# Mutating an antibody Fv against ribosomal protein uL22

The target was uL22 from Fokinia, a protein of the large ribosomal subunit.

Target sequence: MQNKIAVAKSAPIKTSAFKASLVLSLVRGLDVHAALLQLQFSRKKIAYDVHKLVRSAIANAEHNCNMDVDRLYISKILVNHAFYLKRFMPRAKGRANRIMKPFSRICLELSERQI

The binder was an antibody Fv with a heavy chain (HC) and a light chain (LC).

Starting design: VH: EVQLVQSGAEVKKPGSSVKVSCKASGYDSNFLRTHWVRQAPGQGLEWIGYITIESGVKKYAQKFQGRVTLTSDKSTSTAYMELSSLRSEDTAVYYCARRRGGEFGFGVWGQGTTVTVSS VL: DIQMTQSPSSLSASVGDRVTITCRASEHIDGYFSWYQQKPGKVPKLLIYNAKYLAEGVPSRFSGSGSGTDFTLTISSLQPEDVATYYCQHLLDYPLTFGQGTRLEIK

Co-folded model of the target and the binder:
């Protein structure tokens, strides 16, 4: 098709942007079938979230953008920091540790291959 | 690796219907288009249509519009082709087929289902 | 609809011969094109995808060429196991039509 793109954005995911970016690099530029396969066999916990996002993007591309799923590839995939959750852990002698749990958002774009 | 396994041979009378199944095995097979192709005895290959198992999105060749119905069951990863008002010229081997990755060509084929329409 | 016309309809050649089969599209289809081999009693097998690339497991004696409207399948040195009917197909737009086939036999 022409210059169609399909976009999908995740809910916040408990991971750092750096850890997420390692998994995203495995699938950037791949056909959607190859990307799903790569993510299915990845040992990283975030691969499940990315796999789910890719499936959502495929559905969006076919239903809302009338794209040919047989031509789809991941043309862009990005991760950004979303927020931290603060935690306190009480310690002996009245000291407390502050724990910051990072959350990130992932955005991907699907495009159709051209020859 | 995706494999496509089809239902067994059918013998049908003119005017009846046939429903052929194509089960896709392999990870995430529901998200790719399953194409249907037939071949009458001694004849060439003829494209019938496609369906995406997950979404149910489908398209038919004009020749088959009104007589063919493509459906799917995403829980079993199975596509179905139903052809109604059968005639003797519908006697053929019916294949399901898929593209492999980004290749423009059908790299994966089912084993074929022979449908014989005779009185 | 895009029509695919193969030439010749049938062909006899000797083992070791160079064999050429052609396919013409009624419209420009660029490289959205494939070749298939079908041996008697077997399912079709993809030989060439994207007009020029060998599918996995296809012997290197097979090659594909062409773009636009005129496409060629070449077997550099015919072998006995190459007895089959060969089909071309376009994959530019729906319907994805096939050529009528070329039957290849050994003399």
């Amino acid at each position: 098709m022409q210059n169609k793109i399909a976009v999908a954005k995740s809910a916040p995911i408990k991971t750092s942007a750096f850890k997420a970016s390692l998994v995203l690099s495995l699938v950037r530029g791949l056909d959607v079938h190859a990307a799903l396969l790569q993510l299915q066999f990845s040992r990283k916990k975030i691969a499940y979230d990315v796999h789910k996002l890719v499936r959502s993007a495929i559905a969006n591309a076919e239903h809302n953008c009338n794209m040919d799923v047989d031509r789809l590839y991941i043309s862009k995939i990005l991760v950004n920091h979303a927020f931290y959750l603060k935690r306190f852990m009480p310690r002996a002698k009245g000291r407390a540790n502050r724990i910051m749990k990072p959350f990130s958002r992932i955005c991907l774009e699907l495009s159709e291959r051209q020859i | 690796e995706v494999q496509l396994v089809q239902s067994g041979a059918e013998v049908k009378k003119p005017g009846s219907s046939v429903k052929v199944s194509c089960k896709a095995s392999g990870y995430d097979s529901n998200f790719l288009r399953t194409h249907w192709v037939r071949q009458a005895p001694g004849q060439g290959l003829e494209w019938i249509g496609y369906i995406t198992i997950e979404s149910g999105v489908k398209k038919y060749a004009q020749k088959f519009q009104g007589r063919v119905t493509l459906t799917s069951d995403k829980s079993t990863s199975t596509a179905y082709m139903e052809l109604s008002s059968l005639r003797s010229e519908d006697t053929a081997v019916y294949y399901c087929a898929r593209r492999r990755g980004g290749e423009f060509g059908f790299g994966v084929w089912g084993q074929g289902t022979t449908v014989t329409v005779s009185s | 609809d895009i029509q695919m016309t193969q030439s010749p309809s049938s062909l006899s050649a000797s083992v070791g011969d160079r064999v050429t089969i052609t396919c013409r599209a009624s419209e420009h289809i660029d490289g959205y094109f494939s070749w298939y081999q079908q041996k008697p009693g077997k399912v079709p097998k993809l030989l060439i995808y994207n007009a020029k690339y060998l599918a996995e497991g296809v012997p290197s004696r097979f090659s594909g060429s062409g773009s636009g409207t005129d496409f060629t399948l070449t077997i550099s040195s015919l072998q006995p196991e190459d007895v089959a009917t060969y089909y071309c197909q376009h994959l530019l737009d729906y319907p994805l039509t096939f050529g009528q086939g070329t039957r290849l036999e050994i003399k």

Numbering runs sequentially along each chain, and residues without an HC or LC label belong to the target. All structures and binding effects were computed, and none was measured.

The site combined helical surfaces, including H33, L36, H51, R55 and E62, with loop residues D68 to R71 and the tail ending at I115. Initially, HC Y27, HC D28, HC F31 and HC L32 lay against the helices. HC R33 bridged E62 and D68, while HC T52 and HC S55 hydrogen-bonded to E62. HC F104 and LC Y32 met I115.

## HC R to K at position 33; LC Y to W at position 32

This pair of mutations was predicted to be helpful. HC K33 gave up the arginine's salt bridge to E62, kept the one to D68 and added a backbone hydrogen bond with D70. LC W32 covered R71 as well as I115, plausibly because its larger ring offered more surface. Neither could be credited alone, and both entered the running best.

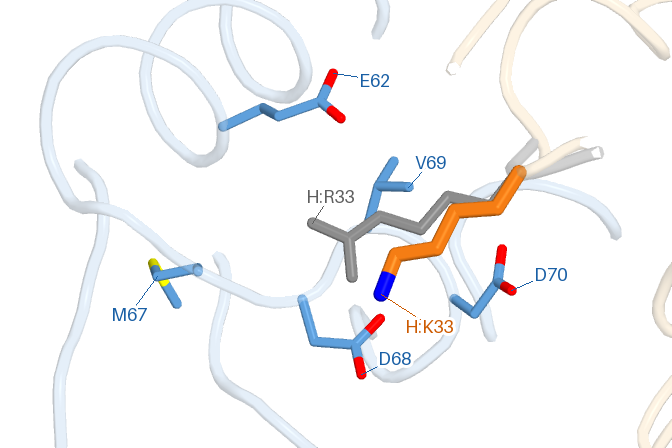
HC R to K at position 33 near E62, D68, V69 and D70, with the old side chain gray, the new one orange and the target blue. In every panel, a dashed line is a polar contact in that particular model; a bond that most other predictions lack is treated as absent in the text.

## HC D to N at position 28, F to G at position 31, R to K at position 99

The variant scored below the running best. HC N28 lost the aspartate's contacts with L36 and H51, and neighboring HC Y27 also let go of both. HC G31 had no ring to lay against R55 and I58. HC K99 still held D70, but lost the salt bridge to D31 and the hydrogen bond to H33. These losses apparently outweighed a new salt bridge between HC E54 and R55.

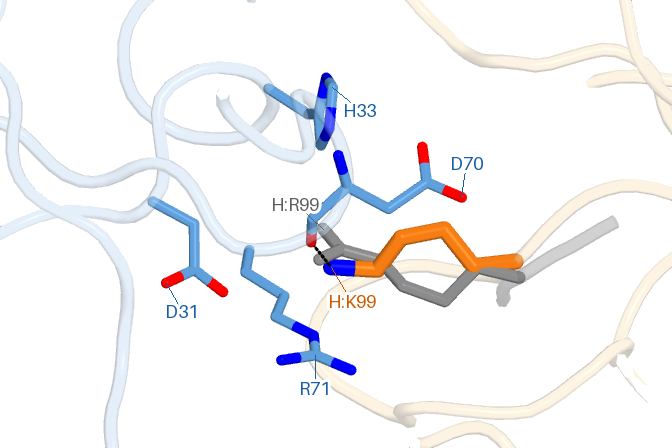
HC R to K at position 99, with D31, H33, D70 and R71.

## LC G to P at position 31, L to I at position 91

The calculation disfavored these mutations. LC P31 rested on I115, which the glycine had only grazed, and LC I91 preserved the backbone hydrogen bond to R71. The contacts did not explain the decline, though proline may have constrained the loop.

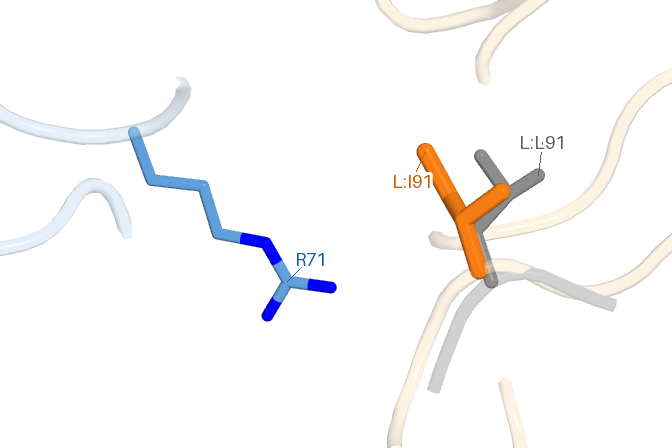
LC L to I at position 91, beside R71.

## HC L to R at position 32, E to Y at position 54; LC L to S at position 92

Together, these scored above the running best, and all three were carried forward. HC R32 lay against H33 as the leucine had. HC Y54 brushed R55, where the glutamate had made no lasting contact, and LC S92 lost a faint touch on R71. HC D28 moved from L36 and H51 to H33. The contacts offered no clear reason for the gain, although the added positive charge may have suited nearby D70.

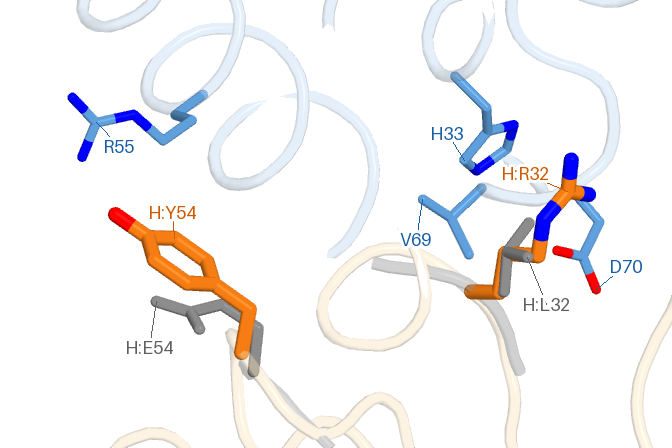
HC L to R at position 32 and E to Y at position 54, with H33, R55, V69 and D70.

## HC F to E at position 104; LC G to Y at position 31

This combination was predicted to be harmful. HC E104 replaced ring packing on R71 with a salt bridge, while LC Y31 found no stable partner. R71 lost its hydrogen bond to the LC L91 backbone and lay near the like charge of HC R99. The new ion pair may not have repaid that disruption.

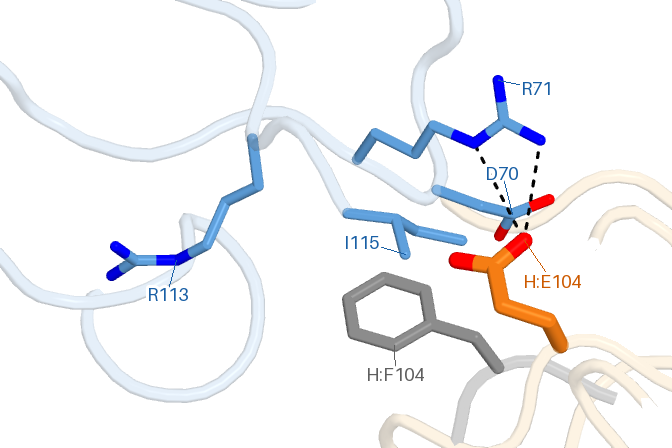
HC F to E at position 104, among D70, R71, R113 and I115.

## HC T to M at position 52, V to S at position 57

These substitutions were disfavored by the calculation. HC M52 packed against E62 and V69 but lacked the threonine's hydroxyl for bonding to E62. HC S57 supplied a hydrogen bond to E62, yet lost the valine's contact with H63, and HC K33 came away from V69. The original arrangement of polar and nonpolar groups seemed to fit better.

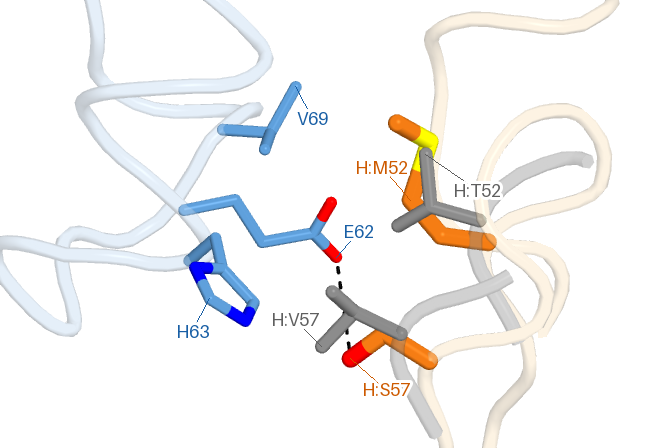
HC T to M at position 52 and V to S at position 57, with E62, H63 and V69.

## HC R to Y at position 32, Y to R at position 54; LC G to F at position 31

The set was predicted to be harmless, but brought no gain and was not kept. HC Y32 still lay on H33, HC R54 left R55 for A59 and a salt bridge with E62, and LC F31 made no lasting contact. The pose shifted, bringing HC D28 to L36, H51 and R55 while HC Y27 left L37 and HC F31 left L36. Gains and losses may have cancelled.

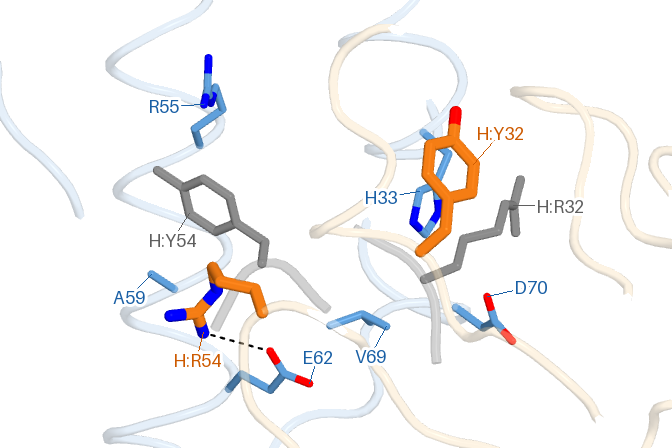
HC R to Y at position 32 and Y to R at position 54, with H33, R55, A59 and E62.

## HC F to G at position 31, S to P at position 55; LC N to V at position 50

This variant scored far below the running best, and its binding mode could not be modelled reliably. Previously, HC F31 had covered L36, R55 and I58, HC S55 had hydrogen-bonded to E62 and H63, and LC N50 had only skimmed I115. Removing both the ring and the hydroxyl, while stiffening a loop with proline, probably undermined two anchors at once.

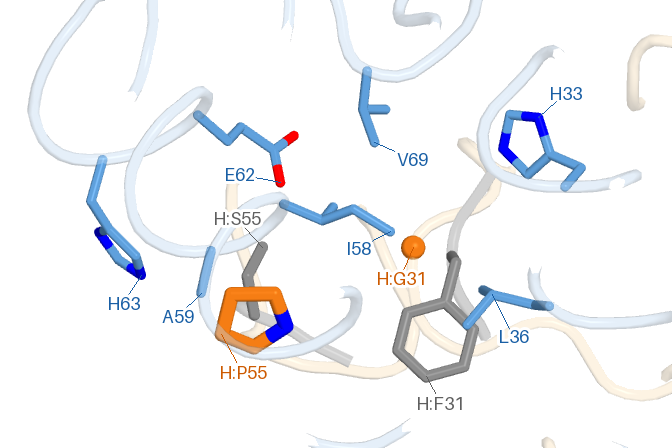
HC F to G at position 31 and S to P at position 55, laid onto the earlier pose near H33, L36, I58, E62 and H63.

## HC R to K at position 99, F to L at position 104; LC L to I at position 91

These mutations scored level with the running best, which stayed in place. HC K99 stayed on D70, trading a hydrogen bond to its backbone for a salt bridge with D68. HC L104 packed on I115 instead of R71, and LC I91 lost the backbone bond to R71. Since HC K99 and LC I91 were tolerated here, their companion mutations became likelier causes of the earlier declines.

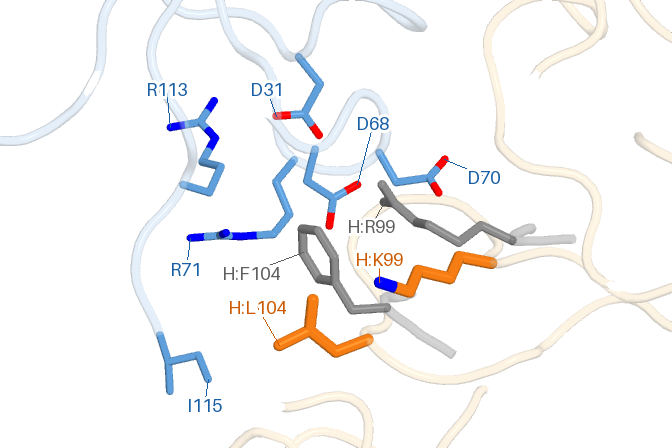
HC R to K at position 99 and F to L at position 104, with D68, D70, R71 and I115.

## HC D to T at position 28, S to T at position 55

The calculation favored the two threonines, and both joined the running best. HC T28 rested on H33 as the aspartate had. HC T55 retained the hydrogen bonds to E62 and H63 and added packing on A59. Its extra methyl group was a plausible source of the gain, though it was not tested alone.

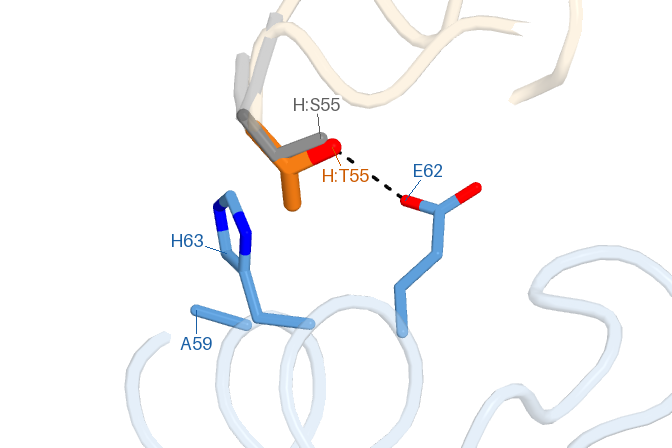
HC S to T at position 55, beside A59, E62 and H63.

## HC T to N at position 28, R to I at position 32, Y to N at position 54

These changes were predicted to be harmful. HC N28 moved from H33 to L36. HC I32 kept the packing on H33, but lacked the arginine's hydrogen bond to it and salt bridge to D70. HC N54 lost the tyrosine's contact with R55. HC R99 picked up a salt bridge with D70, which apparently did not compensate.

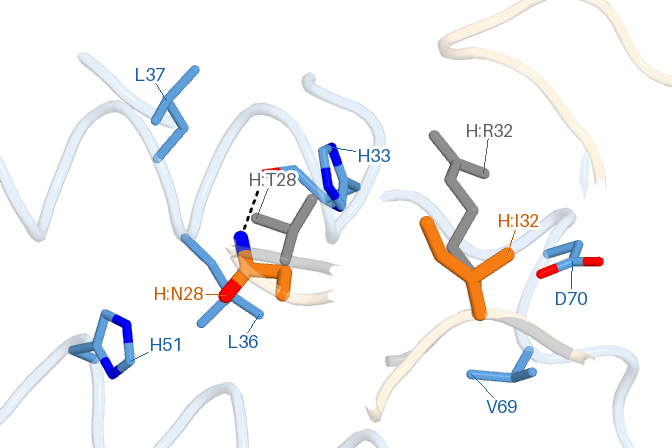
HC T to N at position 28 and R to I at position 32, with H33, L36, H51 and D70.

## HC N to S at position 30, G to S at position 101

The calculation was indifferent to these serines, and neither was kept. Neither position engaged the target consistently, before or after. The salt bridge from HC R32 to D70 disappeared, suggesting that it was dispensable.

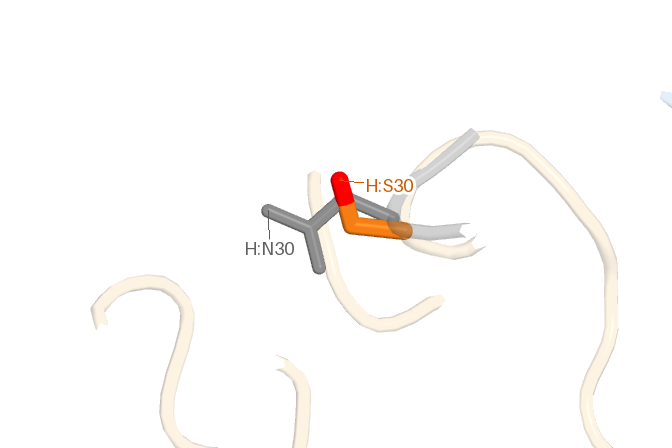
HC N to S at position 30, with no target residue close enough to be shown.

## HC K to A at position 33; LC G to D at position 31

The pair scored below the running best. HC A33 made a backbone hydrogen bond with D70, but lost the lysine's salt bridge to D68 and packing on V69 and D70. LC D31 settled against I115, which LC N50 left. The salt bridges of HC R32 and HC R99 also vanished, so weaker pairing with the acidic loops was a likely cause.

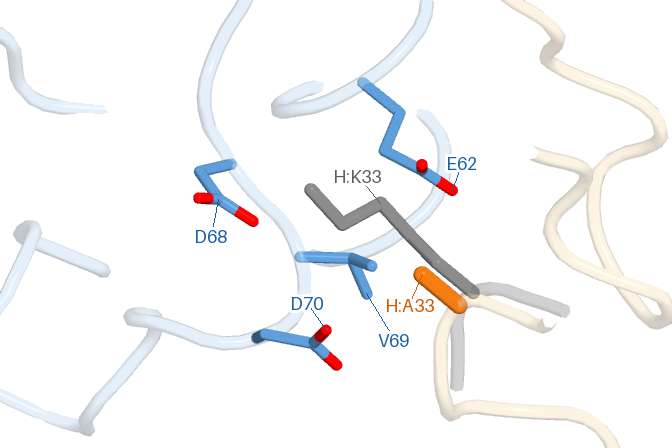
HC K to A at position 33, with E62, D68, V69 and D70.

## HC F to Y at position 104; LC D to E at position 30

Both mutations together were predicted to be neutral and were not retained. HC Y104 only skimmed D70, R71 and R113, whereas the phenylalanine had packed on both arginines. LC E30, like the aspartate, had no stable partner. The looser ring contact seemed to cost little.

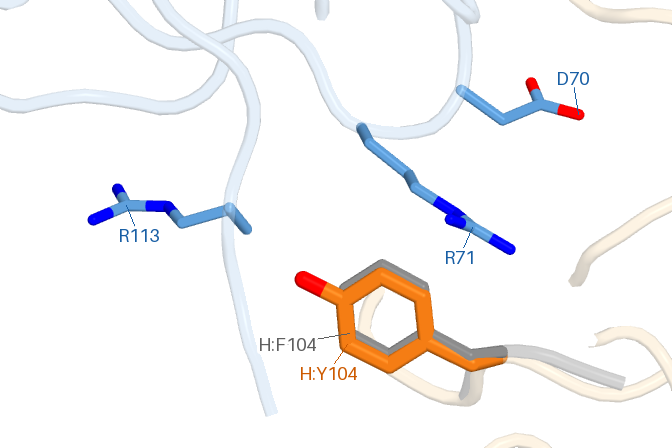
HC F to Y at position 104, near D70, R71 and R113.

## The final design and what the target wants

The overall best was the variant that introduced the two threonines. It carried HC T28, HC R32, HC K33, HC Y54, HC T55, LC W32 and LC S92, and scored far above the start with a confidently predicted interface.

Final design: VH: EVQLVQSGAEVKKPGSSVKVSCKASGYTSNFRKTHWVRQAPGQGLEWIGYITIYTGVKKYAQKFQGRVTLTSDKSTSTAYMELSSLRSEDTAVYYCARRRGGEFGFGVWGQGTTVTVSS VL: DIQMTQSPSSLSASVGDRVTITCRASEHIDGWFSWYQQKPGKVPKLLIYNAKYLAEGVPSRFSGSGSGTDFTLTISSLQPEDVATYYCQHLSDYPLTFGQGTRLEIK

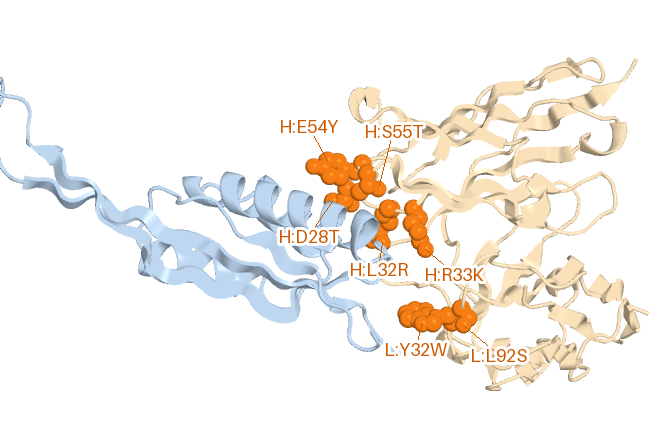
The final complex, with the target pale blue, the binder pale orange and side chains that differ from the start as orange spheres.

Because mutations came in groups, the preferences at individual positions remained inferences. The predictions favored positive side chains facing the acidic loops: HC K33 at D68, HC R32 at D70, and arginine or lysine at HC position 99. Around E62, they favored hydroxyl-bearing HC T52 and HC T55, with HC V57 packed alongside.

Aromatic rings suited the helices, with HC Y27 at Q40 and H51 and HC F31 on L36 and R55. Near R71 and the tail, the predictions favored LC W32 and a bulky, uncharged residue at HC position 104. HC positions 32 and 54 tolerated exchanging their arginine and tyrosine.

The combinations to avoid, by these predictions, were those with glycine at HC position 31, alanine at HC position 33, proline at HC position 55 or glutamate at HC position 104. No variant that replaced LC G31 scored above the running best.